# An antibody Fv against the acidic loop and strands of SBDS

A glutamate in the middle of an acidic loop was the most distinctive residue of this site on the ribosome maturation protein SBDS. All structures and outcomes here were computed, and none was tested experimentally.

Target sequence: PCCSQALEVIRQLKESMEIQRAHMRLRLVLPAKEAKRLKEKLKPLLQVVESEDFDEELEMVVLVDPGCFREIDELIRCETKGRGSLEVLNLKDVEEGEEKF

Starting Fv: VH: DVQLQESGPSLVKPSQTLSLTCSVTGDSVTRGRWSWIRKFPGNRLEYMGYVDYKGDPYYNPSLKSRISITRDTSKNQYYLDLNSVTTEDTATYYCANLRRQYWGQGTLVTVSA VL: DIVLTQSPATLSVTPGNSVSLSCRASQSVKSVLHWYQQKSHESPRLLIKYADVLESGIPSRFRGRGRGTRFRLSINSVETEDFGMYFCQQSSSLPYTFGGGTKLEIK

A model of the two together, with the target as the first chain:
Amino acid sequence: PCCSQALEVIRQLKESMEIQRAHMRLRLVLPAKEAKRLKEKLKPLLQVVESEDFDEELEMVVLVDPGCFREIDELIRCETKGRGSLEVLNLKDVEEGEEKF
Amino acid sequence: DVQLQESGPSLVKPSQTLSLTCSVTGDSVTRGRWSWIRKFPGNRLEYMGYVDYKGDPYYNPSLKSRISITRDTSKNQYYLDLNSVTTEDTATYYCANLRRQYWGQGTLVTVSA
Amino acid sequence: DIVLTQSPATLSVTPGNSVSLSCRASQSVKSVLHWYQQKSHESPRLLIKYADVLESGIPSRFRGRGRGTRFRLSINSVETEDFGMYFCQQSSSLPYTFGGGTKLEIK
């Protein structure tokens, strides 16, 4: 039982037929109280951490496998009781420097 | 609705302390990092430092012991003090919160004898 | 400190043409490089965050790309309101630093 949002994102990636190794680039904003615990739970689901900035909230920009999107979204929503946020920024190849636009 | 407004003197004499206030409305200075950034004549920008949500500061090493950034949560303001100024400190000073992209309008401070 | 070198220093362009601005970092900032526009007597305005993400409210004619040490800002079909200063800024490590700027002016 994937959430409808995860299925929609996966369908979008499949329609982008020429990107075989595409990843989702996400911006996560996690409340300070849950940030440390949630970061540890998220860690095995993240392919690349492009930035991490701990201020009043933990802000992360990450690359993830589209197949992990639903699990990431559910984890954030449940652990933060809806106070954390997740934004889909774009699609990226994890080896972008080796691939032409 | 968030507004940041710099206030303070526009002219300061060399060797004195430059003191500026940033008044914040629409958000709390206890949320996030509140920065001072300056733009020199010639359009060079310098990040000076911040005070964070815990009230702890960060200072650019280039300014070392000359700079102090503090806050007053009851007035919802934060402050810049820059000691022992010289004419090289002439600049437009901005208060800002970069994560939330709040910027003041900037205030020109001229250091001149 | 991470030094950001912008080029060219000045770029003259006729409205309707496209331009590309360069920013080079002295060491890798990964993708934590942002682009600002600043017009006379205004505060800086964020255009592009994290190398290639368009800030809300910014026209789609602005596009960023790059990672590591080399970054570019492109403006397709420059409009008259686009003239002014452009700065790259890194927040990969403290102190945050800005590039020296590129002035975009009418030809």
């Amino acid at each position: 039982p994937c959430c409808s949002q995860a299925l929609e994102v996966i369908r979008q990636l499949k329609e982008s037929m020429e990107i075989q190794r595409a990843h989702m680039r996400l911006r996560l904003v996690l409340p300070a109280k849950e940030a440390k615990r949630l970061k540890e739970k998220l860690k095995p689901l993240l392919q690349v951490v492009e930035s991490e900035d701990f201020d009043e909230e933990l802000e992360m920009v990450v690359l993830v496998d589209p197949g992990c999107f639903r699990e990431i979204d559910e984890l954030i929503r449940c652990e933060t009781k809806g106070r954390g946020s997740l934004e889909v920024l774009n699609l990226k190849d994890v080896e972008e420097g080796e691939e032409k636009f | 609705d968030v507004q940041l407004q710099e206030s303070g003197p526009s002219l300061v004499k060399p060797s004195q302390t430059l003191s500026l206030t940033c008044s914040v409305t629409g958000d709390s200075v206890t949320r996030g990092r509140w920065s001072w950034i300056r733009k020199f004549p010639g359009n060079r920008l310098e990040y000076m430092g911040y005070v964070d949500y815990k009230g702890d500061p960060y200072y650019n090493p280039s300014l070392k012991s000359r700079i102090s950034i503090t806050r007053d949560t009851s007035k919802n303001q934060y402050y810049l003090d820059l000691n022992s100024v010289t004419t090289e400190d002439t600049a437009t000073y901005y208060c800002a919160n970069l994560r939330r992209q709040y910027w003041g309008q900037g205030t020109l401070v001229t250091v001149s004898a | 400190d991470i030094v950001l070198t912008q080029s060219p220093a000045t770029l003259s362009v006729t409205p309707g043409n496209s331009v590309s601005l360069s920013c080079r970092a002295s060491q890798s900032v990964k993708s934590v490089l942002h682009w600002y526009q600043q017009k006379s007597h205004e505060s800086p305005r964020l255009l592009i965050k994290y190398a290639d993400v368009l800030e809300s409210g910014i026209p789609s004619r602005f596009r960023g790309r790059g990672r590591g040490t080399r970054f570019r800002l492109s403006i397709n079909s420059v409009e008259t309101e686009d003239f002014g200063m452009y700065f790259c800024q890194q927040s990969s490590s403290l102190p945050y630093t800005f590039g020296g700027g590129t002035k975009l002016e009418i030809k």

Binder residues carry H: or L: for the heavy or light chain, target residues have no prefix, and numbering is sequential along each chain. That glutamate, E56, and its neighbours faced the heavy chain, while the light chain lay against the adjoining strands. Each step was compared with the baseline, the best design up to then.

## The heavy chain at the acidic loop

H:R100→G, in CDR-H3, was predicted to be damaging. The arginine had formed a salt bridge with E56, and without it no reliable pose emerged. Lost charge or a floppier backbone could have been responsible.

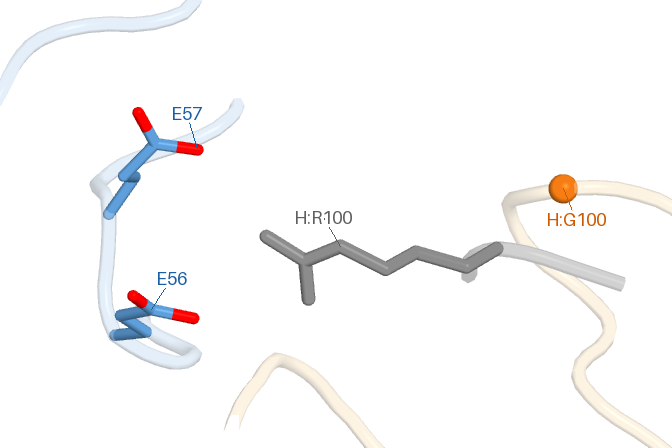
H:R100→G near E56 and E57, with the old side chain gray, the new one orange and target residues blue. In every panel, a dashed line is a polar contact in that particular model; some don't hold up in repeat predictions, and the text doesn't count them.

Together, H:R31→H in CDR-H1 and H:R99→K in CDR-H3 were predicted to be tolerated, with no clear gain, so the baseline stayed. Histidine still lay against E56, exchanging a salt bridge for a hydrogen bond. Lysine kept the bridges to D53 and E59, though not arginine's hydrogen bonds to the target backbone. The surviving polar contacts apparently sufficed.

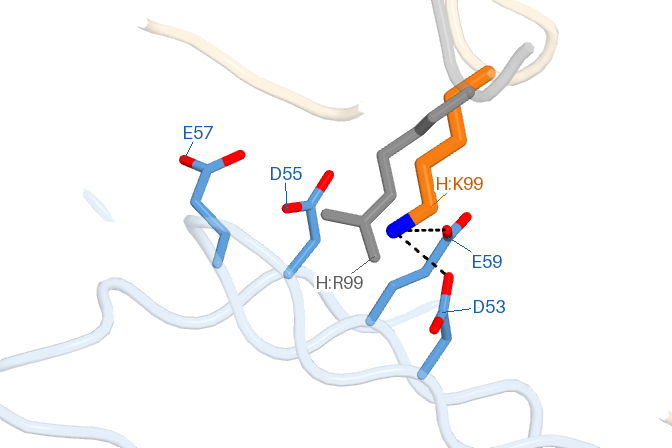
H:R99→K with D53, D55, E57 and E59.

H:G32→F, in CDR-H1, was predicted to be advantageous and entered the baseline. The backbone hydrogen bond to E56 remained, and the new ring rested on D55, E56 and E57. Covering this surface probably outweighed the losses elsewhere, which included the H:R100 bridge to E56.

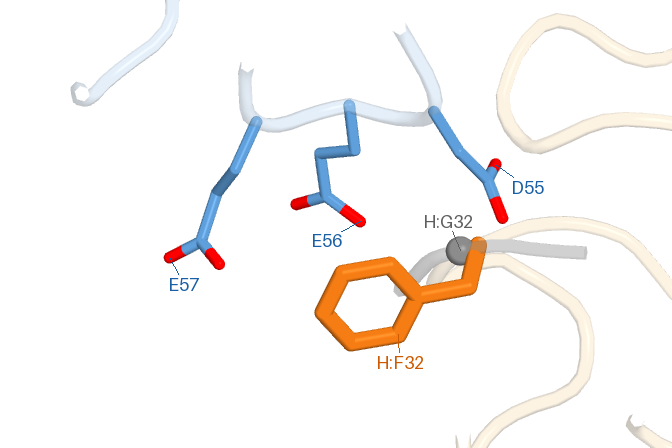
H:G32→F with D55, E56 and E57.

The CDR-H2 replacement H:Y53→K was predicted to be severely damaging. Tyrosine had packed against F54, D55 and E56, whereas the lysine variant could not be placed with confidence. Even beside acids, a positive charge seemed a poor substitute for a broad ring.

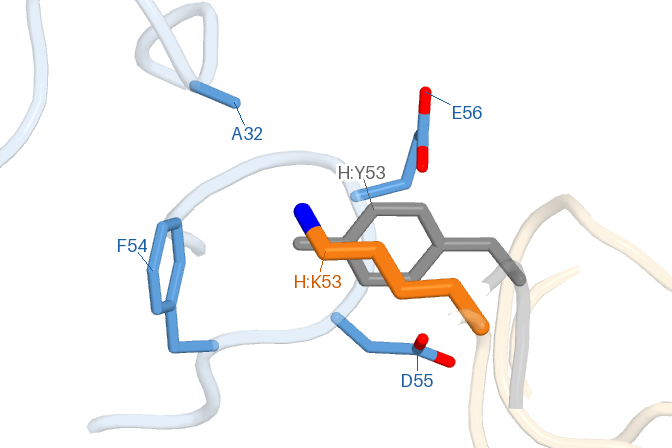
H:Y53→K with A32, F54, D55 and E56.

Pairing H:F32→G with H:R33→N in CDR-H1 was predicted to be damaging. Glycine gave up the ring's packing. H:R33 had bridged D53 and D55 and hydrogen-bonded to the backbone of F54, but the shorter, neutral asparagine only grazed them. Either loss could have contributed.

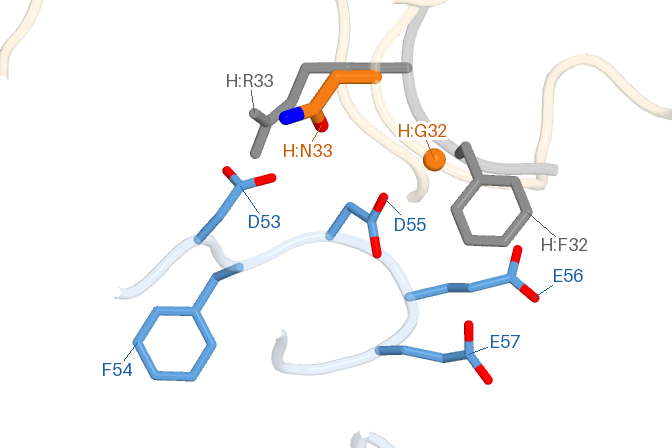
H:F32→G and H:R33→N along the stretch from D53 to E57.

H:R33→Y with H:Y53→K was predicted to be severely damaging, and gave no dependable pose. Both the arginine's salt bridges and the original tyrosine's packing were removed. Since H:K53 alone had fared similarly, this said little about H:Y33.

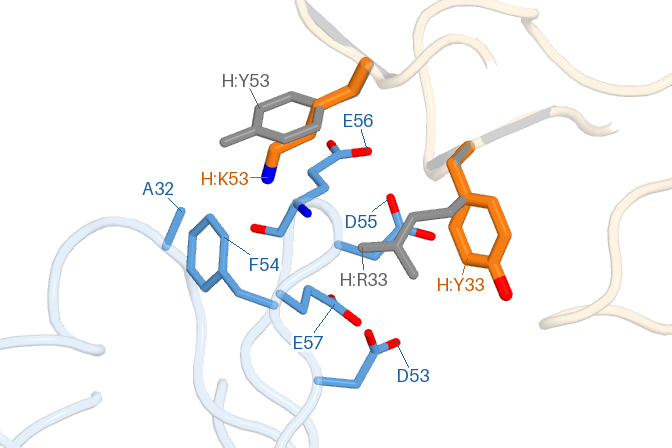
H:R33→Y and H:Y53→K laid onto the baseline pose, near A32 and D53 to E57.

On its own, H:R31→Q was predicted to be damaging. Glutamine scarcely reached E56, where arginine had supplied packing and a salt bridge, and a new bridge from L:R65 to E99 did not compensate. Given the earlier histidine, a firm contact with E56 seemed to matter more than full charge.

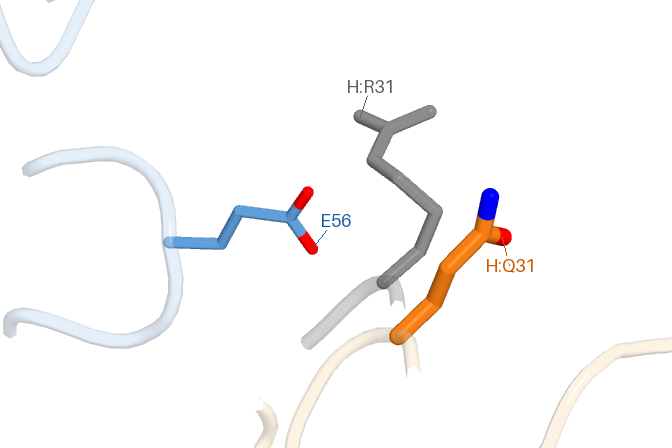
H:R31→Q beside E56.

## Across the strands and the loop

In CDR-L2, L:D52→W was predicted to be damaging. Aspartate had paired with R25 and K92 and hydrogen-bonded to N90. Tryptophan instead leaned on R25, N90 and D93, the pose shifted, and H:R99 lost its bridge to E59. This basic patch appeared to prefer a small acid to bulk.

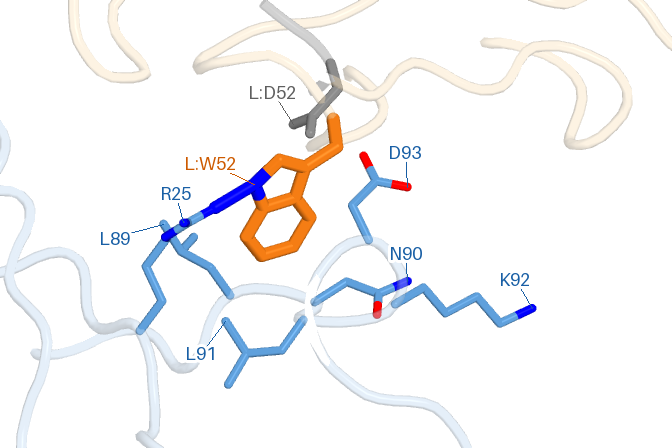
L:D52→W with R25 and the stretch from L89 to D93.

Combining H:F32→H and H:Y53→N was predicted to be severely damaging. Histidine added a hydrogen bond to E56 but lacked phenylalanine's packing, asparagine hardly met the loop, and H:R33 lost its backbone bond to D55. Polar contacts apparently could not replace the two larger rings.

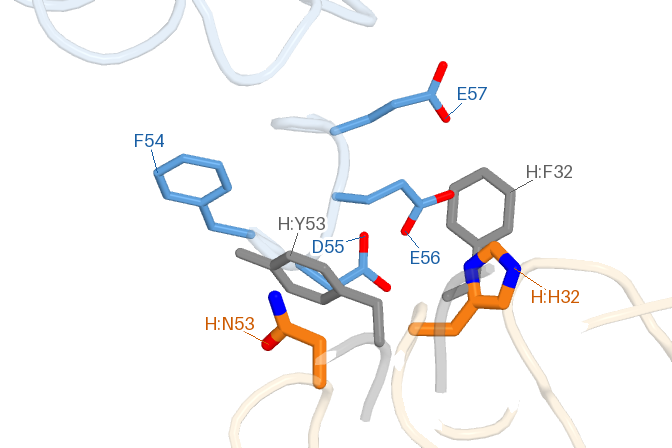
H:F32→H and H:Y53→N with F54, D55, E56 and E57.

L:S31→K in CDR-L1 with L:Y50→K in CDR-L2 was predicted to be severely damaging. Serine had hydrogen-bonded to E50, and tyrosine had covered V61 while its backbone bonded to R25. No convincing pose remained, perhaps because of lost packing or added positive charge near R25.

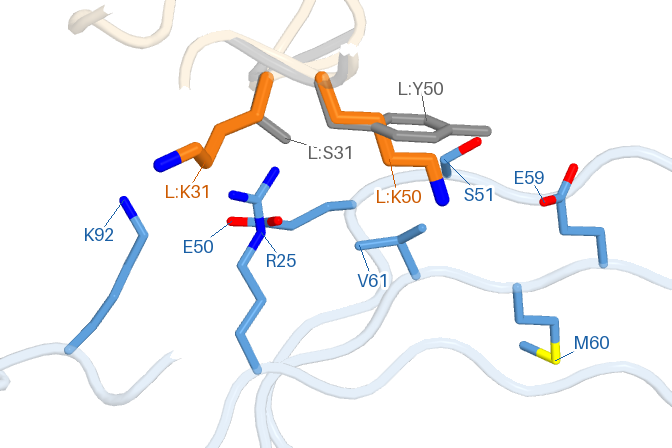
L:S31→K and L:Y50→K laid onto the baseline pose, near R25, E50, E59 and V61.

The CDR-L1 pair L:K30→H and L:V32→I was predicted to be advantageous, and both joined the baseline. Histidine stayed against E50 but lost lysine's hydrogen bond to the V49 backbone. Isoleucine, one carbon larger than valine, extended its contact from S51 to E50 and V61. Elsewhere, L:K49 gained a bridge to E87, L:Y50 packed against R27, and H:R99 traded D53 and E59 for E57. A closer fit to the strands was plausible, though neither replacement was tested alone.

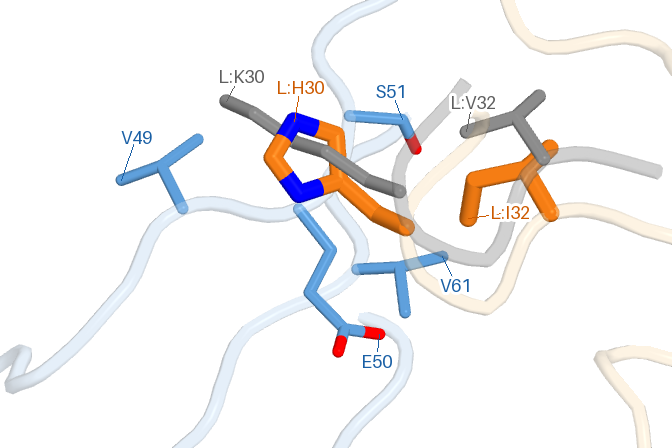
L:K30→H and L:V32→I with V49, E50, S51 and V61.

H:R31→S with L:Y50→V was predicted to be damaging. Serine, like glutamine, made little contact with E56. Valine kept the backbone bond to R25 and packed there, but lost tyrosine's reach across R27, V61 and L89 and its hydrogen bond to E59. Both side chains were probably too short.

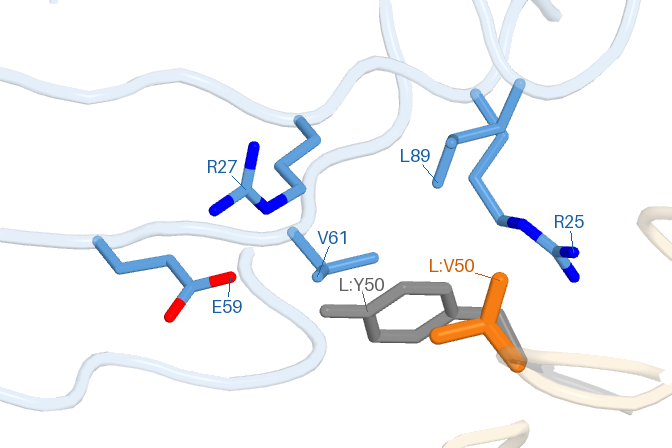
L:Y50→V with R25, R27, E59, V61 and L89.

Together, H:R33→K and L:D52→Y were predicted to be severely damaging, leaving the pose uncertain. The replacements altered the partner of D53 and D55 and removed the acid facing R25 and N90, plausibly unsettling both chains at once.

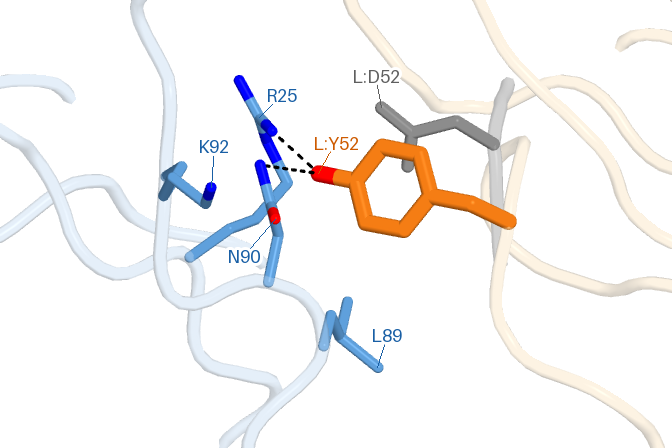
L:D52→Y with R25, L89, N90 and K92.

H:R33→K with L:D52→S was likewise predicted to be severely damaging. Lysine retained the D53 bridge but lost the D55 bridge and the bond to F54. Serine merely brushed L89, abandoning R25 and N90, while L:S31 and L:Y50 each lost a hydrogen bond. Shrinking L:D52 thus offered no rescue, although the lysine's share of the damage was unresolved.

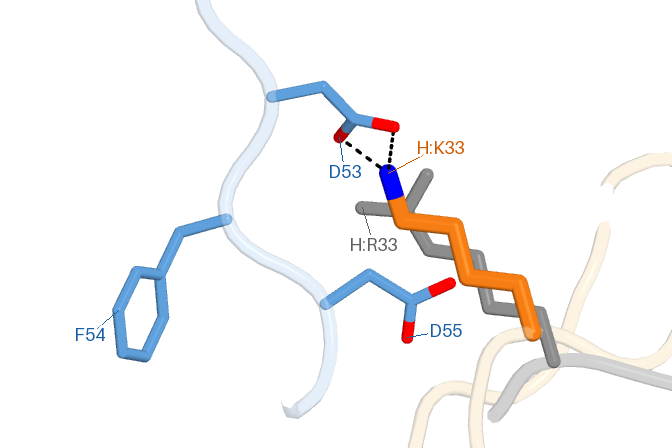
H:R33→K with D53, F54 and D55.

## The light-chain periphery

L:V29→I in CDR-L1 with L:L94→M in CDR-L3 was predicted to be advantageous, and both were kept. Neither position touched the target consistently before or after, so the contacts did not explain the gain.

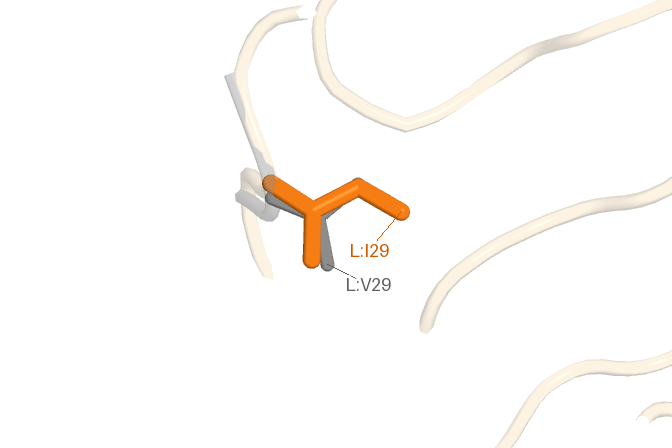
L:V29→I, with no target residue close enough to be drawn.

## The assembled interface

The best design overall carried H:G32→F, L:V29→I, L:K30→H, L:V32→I and L:L94→M. It was predicted to be far better than the start, with moderate confidence in its interface.

Final Fv: VH: DVQLQESGPSLVKPSQTLSLTCSVTGDSVTRFRWSWIRKFPGNRLEYMGYVDYKGDPYYNPSLKSRISITRDTSKNQYYLDLNSVTTEDTATYYCANLRRQYWGQGTLVTVSA VL: DIVLTQSPATLSVTPGNSVSLSCRASQSIHSILHWYQQKSHESPRLLIKYADVLESGIPSRFRGRGRGTRFRLSINSVETEDFGMYFCQQSSSMPYTFGGGTKLEIK

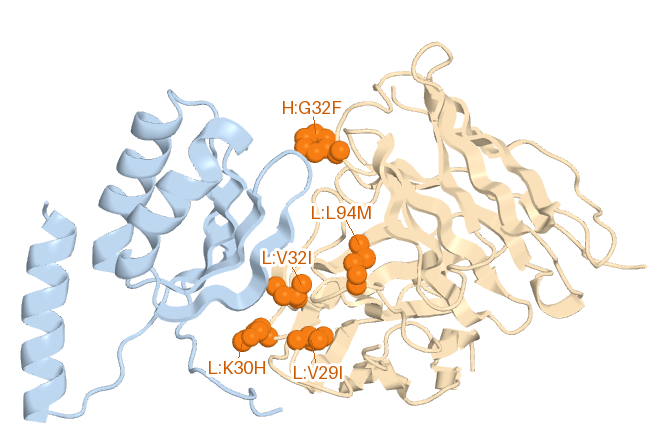
The whole final complex, with the target pale blue, the binder pale orange and side chains that differ from the start as orange spheres.

At the acidic loop, the predictions favored both charge pairing and aromatic cover: arginine at H:33 for D53 and D55, a side chain at H:31 that engaged E56, phenylalanine at H:32 and tyrosine at H:53. H:99 accepted lysine as well as arginine in the one pairing tried.

On the strands, they favored aspartate at L:52 for R25 and N90, tyrosine at L:50 across R27, V61 and L89, and isoleucine at L:32 together with histidine at L:30. They disfavored glycine at H:100, shortening side chains that spanned the target, removing the acid at L:52, and trading interface tyrosines for lysine, however acidic the surroundings.